# Side-chain replacements in a nanobody directed at a helix-turn-helix protein

The target is a helix-turn-helix protein from Sphingobacteriaceae: MTNATGLKIKAIAANIRNKREKKNYTQEYLAYKLSISQNAYSKIELGYTKITLERLFQIAEILEVDAVSLINSD

The starting binder is a nanobody: QVQLQESGGGLVQAGGSLRLSCAASGSISSSGAMGWYRQAPGKQRELVAAIIGRRIPVYANSVKGRFTISRDNAANTVYLQMNSLKPEDTAVYYCNVIDQPRPSRYYTYWGQGTQVTVSS

Computed backbone of the complex, before any changes:
């Protein structure tokens, strides 16, 4: 349910991209770990698709970050 | 191992209110999320509301403004106050806990479910 706050969706997507780039992981690697296509993953990082709560924690696990750090609480 | 116990469901007329409780037993880290999903007959389970990281509430569009989620951190208990209930809210409501004891690992726990029936 994150699409109800469209602004947060874009912020979450940007945080995911930042954390992925800091790990030097490719979008293809994230897509592989999530069992989705690279195109589907790219849409997540562009803020074009909703992220379920479970998907958020899956991404946090892959990136080895606290899930809250992917969410802008401000 | 975390065990979840839901309570507070039941039958209510449209426009009425119910308050669900979910008490978690066992050790839960301060990270993760606690919340509620629901599943109506013939439908997929959907998120209703959750609190992420003890303080960040999220809501499904269909319940925003009518439902309020809250958490008693000392009691490891999450509450869902459901106001202005509609027949469309009829479903089994499941408590869900996602525990993230460290960044590289999360665990998911589900309650048994409690029936909420809203009559017209």
């Amino acid at each position: 349910m994150t699409n109800a706050t469209g602004l947060k969706i874009k912020a979450i997507a940007a945080n995911i991209r930042n954390k992925r780039e800091k790990k030097n992981y490719t979008q293809e690697y994230l897509a592989y770990k999530l069992s989705i296509s690279q195109n589907a993953y790219s849409k997540i990082e562009l803020g074009y698709t909703k992220i379920t709560l479970e998907r958020l924690f899956q991404i946090a696990e892959i990136l080895e970050v606290d899930a809250v750090s992917l969410i802008n609480s401000d | 191992q975390v065990q979840l116990q839901e309570s507070g469901g039941g039958l209510v007329q449209a426009g009425g209110s119910l308050r669900l409780s979910c008490a978690a037993s066992g050790s839960i880290s301060s990270s993760g999320a606690m919340g509620w999903y629901r599943q109506a007959p013939g439908k997929q389970r959907e998120l209703v509301a959750a609190i992420i990281g003890r303080r960040i509430p999220v809501y499904a569009n269909s319940v925003k403004g009518r439902f309020t989620i809250s958490r008693d951190n000392a009691a490891n208990t999450v509450y869902l106050q459901m106001n202005s209930l509609k027949p469309e809210d009829t479903a089994v409501y499941y408590c869900n806990v996602i525990d993230q004891p460290r960044p590289s690992r999360y665990y998911t726990y589900w309650g048994q479910g409690t029936q909420v029936t809203v009559s017209s």

The site is largely helical, with a hydrophobic patch of target Leu53, Phe57 and Ile71 bordered by acidic residues. Binder Ala33 in CDR1, Ile52 and Ile56 in CDR2, and Ile98, Gln100 and Tyr106 in CDR3 cover this patch. Numbering is sequential along each chain and follows no antibody scheme. All structures and binding effects described here are computed, not measured.

## 1. G32I and Q100Y

Together, G32I and Q100Y are expected to reduce affinity sharply. In the parent sequence, the best design so far, Gln100 rests on target Phe57 and hydrogen-bonds to the backbone of target Val65 and Ala67. The variant cannot be placed reliably; losing the amide or crowding position 32 could be responsible.

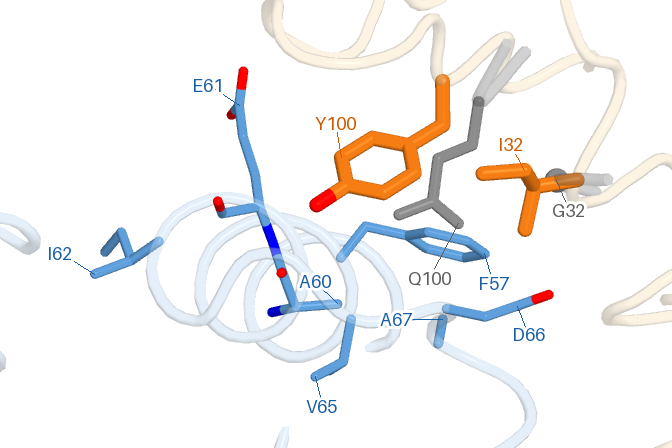
Q100Y and G32I (old side chains gray, new orange) beside target Phe57, Val65 and Ala67 (blue). Throughout, dashed lines are the polar contacts of just the one model drawn; the text counts only contacts that most of the models share.

## 2. G32L, Y59D and I98W

With G32L, Y59D and I98W, the modelled interface deteriorates. Leu32 reaches target Phe57 and Ala67, and the Asp59 backbone bonds to target Asn3. However, Trp98 exchanges target Leu53 for Glu54, and binder Gln100 loses its hold on target Phe57 and Ala67. The added bulk may displace the glutamine.

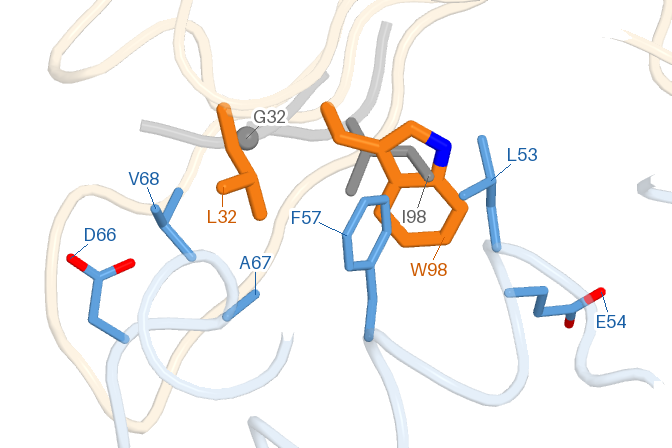
I98W and G32L with target Leu53, Glu54, Phe57 and Ala67.

## 3. A33Y and Q100V

The pair A33Y and Q100V is expected to hurt greatly, and no dependable complex emerges. Ala33 lies against target Phe57, where a tyrosine may not fit, while valine cannot reproduce the side-chain hydrogen bonds of binder Gln100.

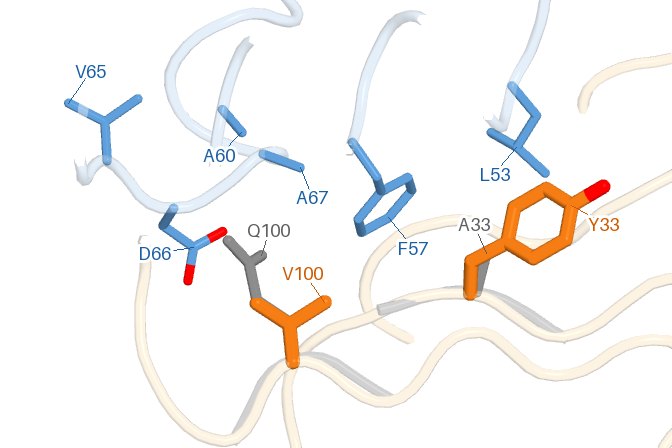
Q100V and A33Y, overlaid on the parent pose, with target Phe57, Val65 and Ala67.

## 4. Y106H

Y106H leaves predicted affinity about the same, and the parent sequence stands. Like tyrosine, histidine lies against target Phe57 and Gln58, and it also hydrogen-bonds to target Glu54 and Glu61. A smaller polar ring seems an adequate substitute at this acidic edge.

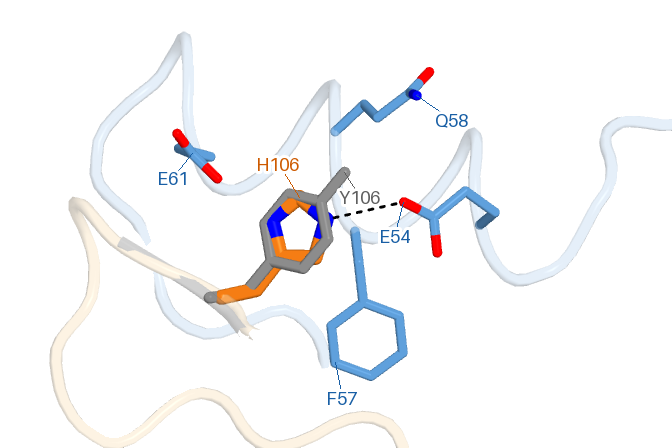
Y106H with target Glu54, Phe57, Gln58 and Glu61.

## 5. G32S

G32S is expected to enhance affinity and enters the parent sequence. Serine, like glycine, only grazes target Phe57. The gains lie elsewhere: binder Leu47 meets target Leu53, binder Ile52 meets target Leu7, and binder Tyr59 forms a main-chain hydrogen bond with target Thr5. Serine may act indirectly, by restricting the flexibility of CDR1.

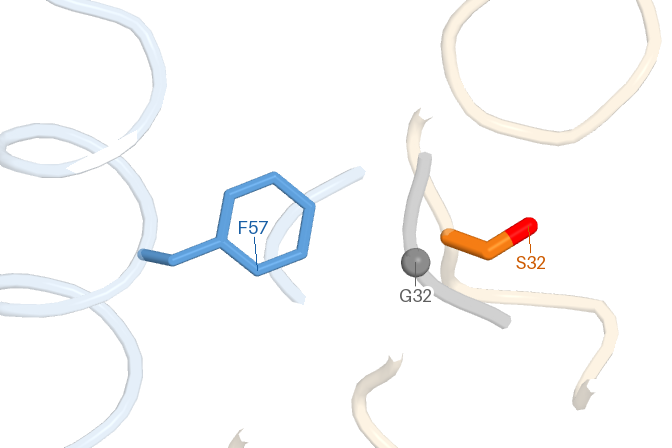
G32S beside target Phe57.

## 6. V58M, Q100M and P103Y

After V58M, Q100M and P103Y, the modelled interface deteriorates markedly. Met58 gives up valine's contacts with target Ala4, Gly6 and Leu7. Met100 still touches target Phe57 but lacks the hydrogen bonds to the target backbone, and Tyr103 trades target Glu64 for Asp66. Weakening two separate parts of the interface may explain the size of the loss.

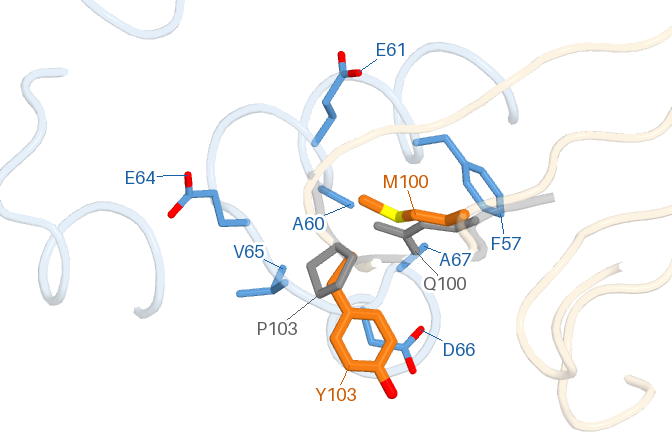
Q100M and P103Y with target Phe57, Glu64, Val65 and Asp66.

## 7. Y59N and I98N

Y59N combined with I98N is expected to hurt severely. Ile98 spans target Leu53, Glu54 and Phe57, whereas asparagine retains only Phe57, suggesting that a polar amide covers the patch poorly. Asn59 also loses the main-chain bond to target Thr5, so either replacement may contribute.

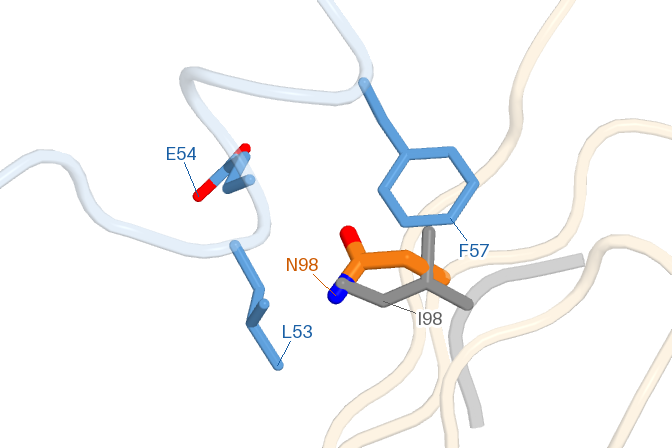
I98N with target Leu53, Glu54 and Phe57.

## 8. I52Q, P103V and T108S

This round introduces I52Q, P103V and T108S, which are expected to reduce affinity greatly. The variant's placement is uncertain. In the parent sequence, Ile52 sits among target Leu7, Leu53 and Ile71, a plausibly poor setting for glutamine. Removing Pro103 may also loosen the loop that meets target Glu64 and Val65.

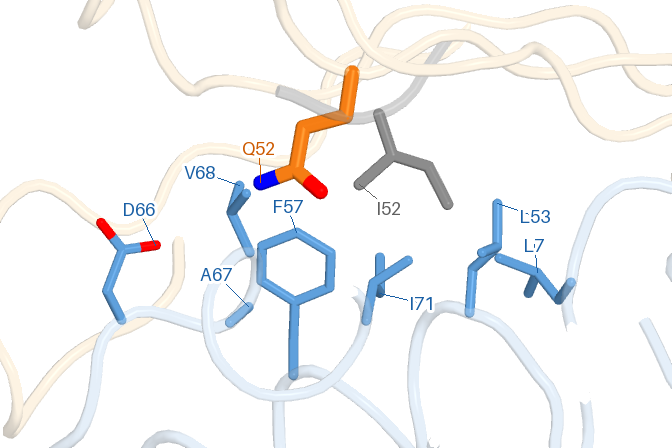
I52Q, overlaid on the parent pose, with target Leu7, Leu53 and Ile71.

## 9. S32T and Y106M

With S32T and Y106M, the modelled interface deteriorates. Thr32 remains at the margin of target Phe57. Met106 keeps contact with target Phe57, Gln58 and Glu61 but loses tyrosine's packing and hydrogen bond with target Glu54. A ring may suit this position better, although the threonine's effect cannot be separated.

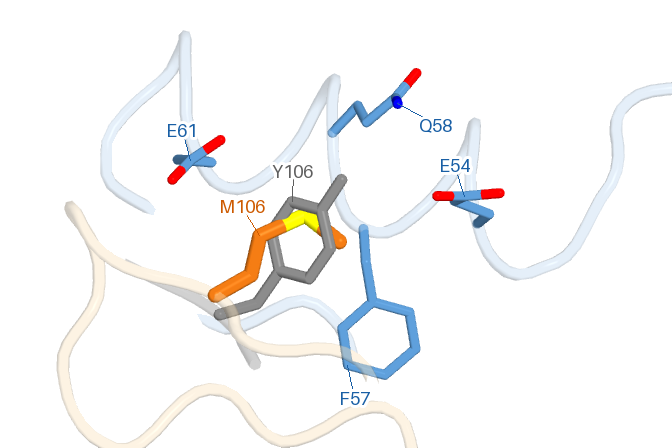
Y106M with target Glu54, Phe57, Gln58 and Glu61.

## 10. Y59F and R105L

Y59F and R105L are jointly expected to hurt. Phe59 preserves the main-chain bond to target Thr5, and Leu105, like arginine, hardly reaches target Glu61, so the local contacts offer no explanation. Further away, binder Asn61 leaves target Asn3, and binder Tyr106 loses its hydrogen bond to target Glu54.

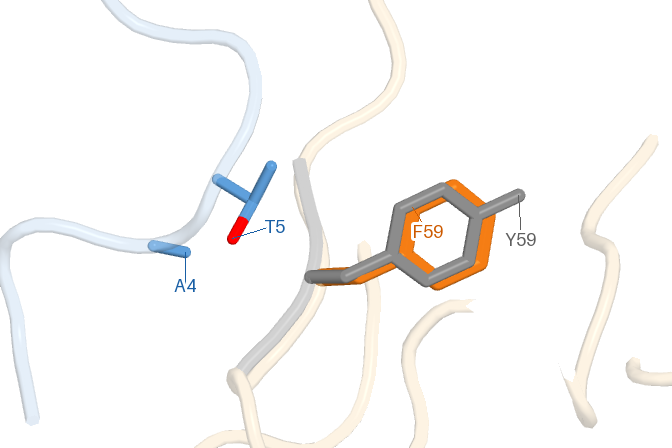
Y59F beside target Ala4 and Thr5.

## 11. P57L and R105Q

The replacements P57L and R105Q are expected to reduce affinity steeply, and they yield no trustworthy arrangement of the two chains. Binder Pro57 and Arg105 only brush target Gly6 and Glu61, respectively, which leaves so large an effect unexplained.

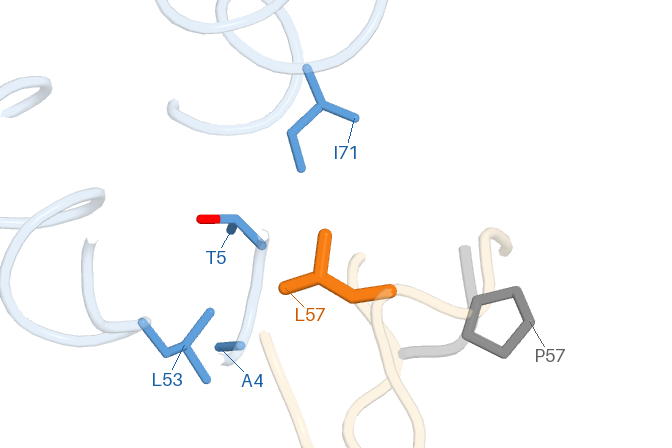
P57L with target Ala4, Thr5, Leu53 and Ile71.

## 12. I98K

On its own, I98K is expected to hurt badly. Isoleucine covers target Leu53, Glu54 and Phe57, while the lysine variant finds no reliable position. Burying a charge against the hydrophobic patch probably costs more than the nearby glutamate can repay.

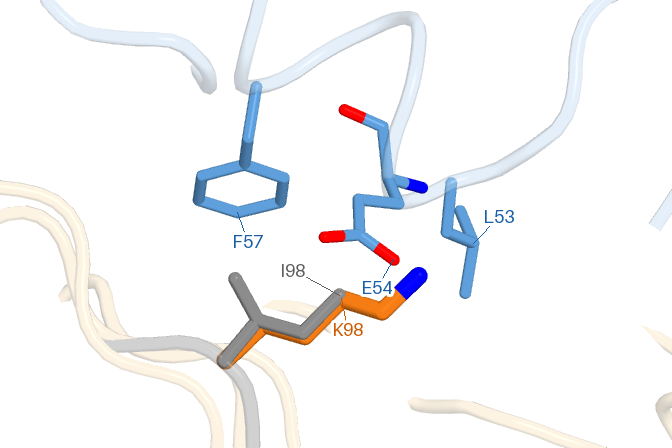
I98K, overlaid on the parent pose, with target Leu53, Glu54 and Phe57.

## 13. P57F and T108N

With P57F and T108N, the modelled interface improves, and both join the parent sequence. Thr108 scarcely reaches target Glu54, whereas Asn108 lies against it and forms a hydrogen bond, as suits an amide beside a carboxylate. The binder's new Phe57 only skims target Thr5. The contacts thus point to Asn108, though neither replacement is tested alone.

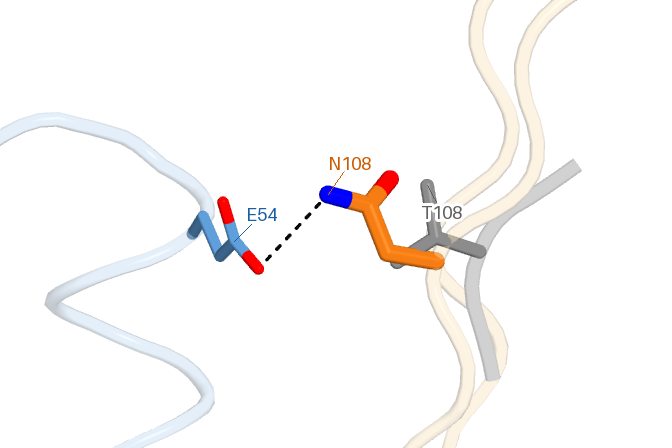
T108N beside target Glu54.

## 14. Y59E, I98W and Y106H

As a set, Y59E, I98W and Y106H are expected to reduce affinity. Glu59 touches target Met1 instead of bonding to target Thr5. Trp98 keeps isoleucine's partners, but target Glu54 loses its hydrogen bonds to binder positions 106 and 108, and target Asp66 its bond to binder Ser31. Since Y106H alone is neutral in round 4, the other replacements, or the combination, seem the likelier cause.

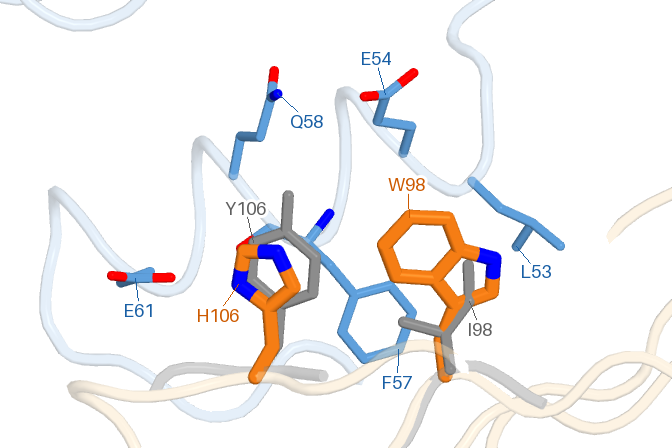
Y106H and I98W with target Leu53, Glu54, Phe57 and Glu61.

## 15. V58D and Y106F

V58D with Y106F makes little difference to predicted affinity, so the parent sequence is retained. The nanobody shifts, and Asp58 forms a salt bridge with target Lys50 in place of valine's contacts with target Ala4 and Leu7. Phe106 keeps the ring's packing without the hydrogen bonds. Gains and losses may cancel.

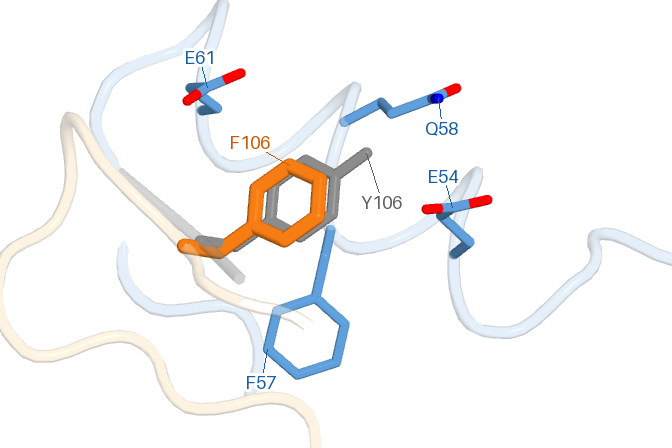
Y106F with target Glu54, Phe57, Gln58 and Glu61.

## 16. I56R

I56R is expected neither to help nor to hurt appreciably, and it is not carried forward. Arginine rests on target Ile71 as isoleucine does, presumably through the aliphatic part of its side chain, and gains no salt bridge.

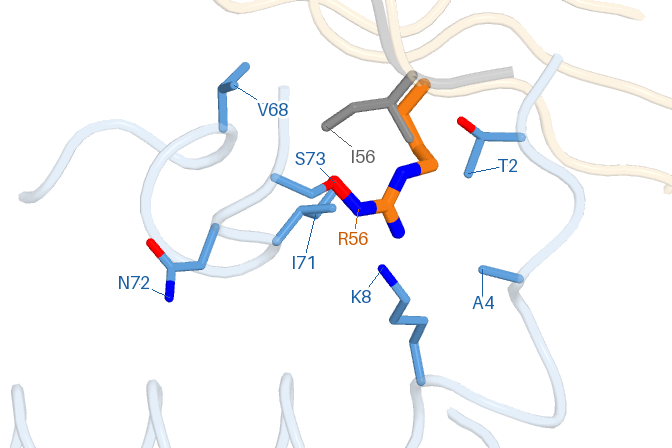
I56R with target Val68, Ile71 and Asn72.

## 17. S31K, I52M and Q100F

Under S31K, I52M and Q100F, the modelled interface deteriorates drastically, leaving no credible binding geometry. The round removes the serine that bonds to target Asp66, the isoleucine on target Leu53 and Ile71, and the glutamine that bonds to the target backbone. Earlier rounds cast suspicion on the loss of binder Gln100, without isolating it.

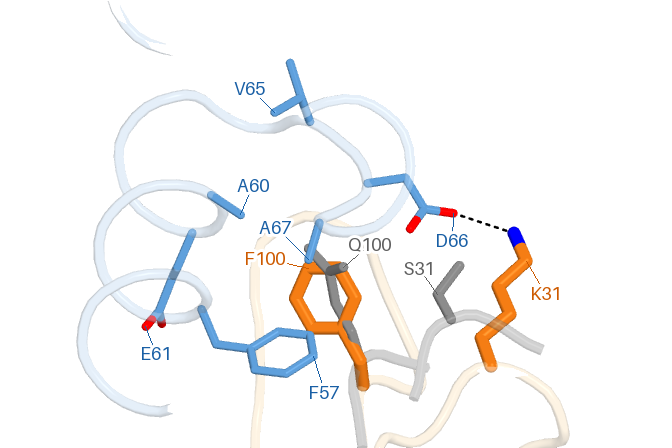
Q100F and S31K with target Phe57, Val65, Asp66 and Ala67.

## 18. I52V, V58D and S104T

Together, I52V, V58D and S104T are expected to help, and all are kept. Val52 preserves contact with target Leu53 and Ile71, as Thr104 does with target Glu64. Where Val58 offers only packing, Asp58 hydrogen-bonds to target Thr5 and the backbone of Gly6 while still touching Leu7. Binder Tyr37, Arg45 and Glu46 also engage target Thr2 or Asn3. A closer fit to the target's N-terminal segment may explain the gain, but Asp58 behaves differently in round 15, so its role appears to depend on context.

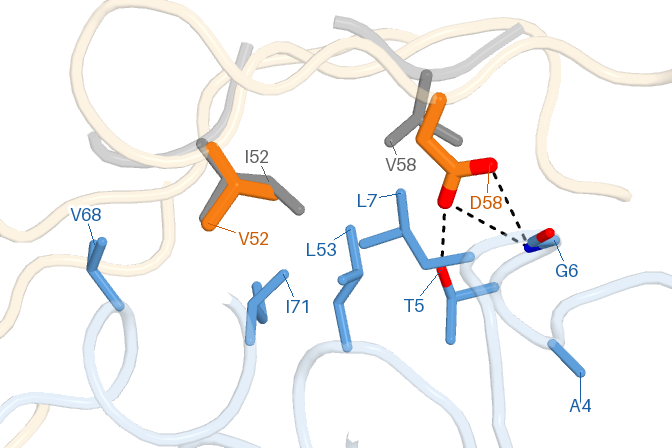
V58D and I52V with target Thr5, Gly6, Leu7, Leu53 and Ile71.

## The resulting design and the preferences of the site

The best design carries G32S, I52V, P57F, V58D, S104T and T108N, and its modelled interface is far better than the starting one: QVQLQESGGGLVQAGGSLRLSCAASGSISSSSAMGWYRQAPGKQRELVAAIVGRRIFDYANSVKGRFTISRDNAANTVYLQMNSLKPEDTAVYYCNVIDQPRPTRYYNYWGQGTQVTVSS

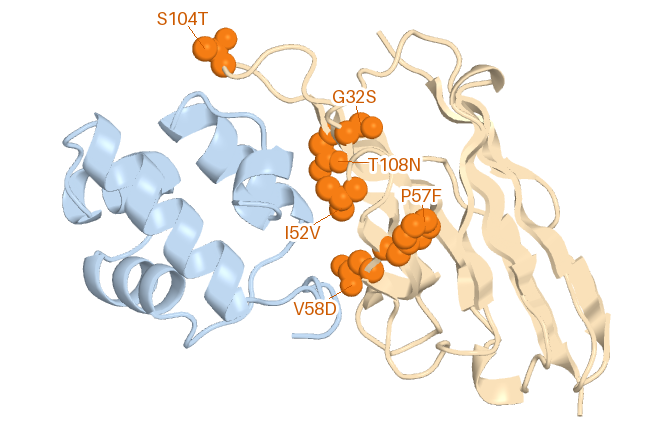
The whole final complex, with the target pale blue, the binder pale orange and side chains that differ from the start as orange spheres.

The predictions favor compact hydrophobic side chains over target Leu53, Phe57 and Ile71: alanine at binder position 33, valine or isoleucine at 52, and isoleucine at 98. They also favor keeping binder Gln100, whose amide reaches the backbone of target Val65 and Ala67. Every variant lacking it fares far worse, although each carries other replacements.

Around this core, the preferred contacts are mostly polar. Binder Ser31 pairs with target Asp66, binder Tyr106 and Asn108 with target Glu54, and, in the final context, binder Asp58 with target Thr5 and Gly6. Serine is preferred to glycine at binder position 32, while histidine is tolerated at 106 and arginine at 56.

The clearest thing to avoid is lysine at binder position 98. Less directly, the combined replacements argue against asparagine or tryptophan there, bulky side chains at 32 and 33, glutamine at 52, and acidic residues or asparagine at 59.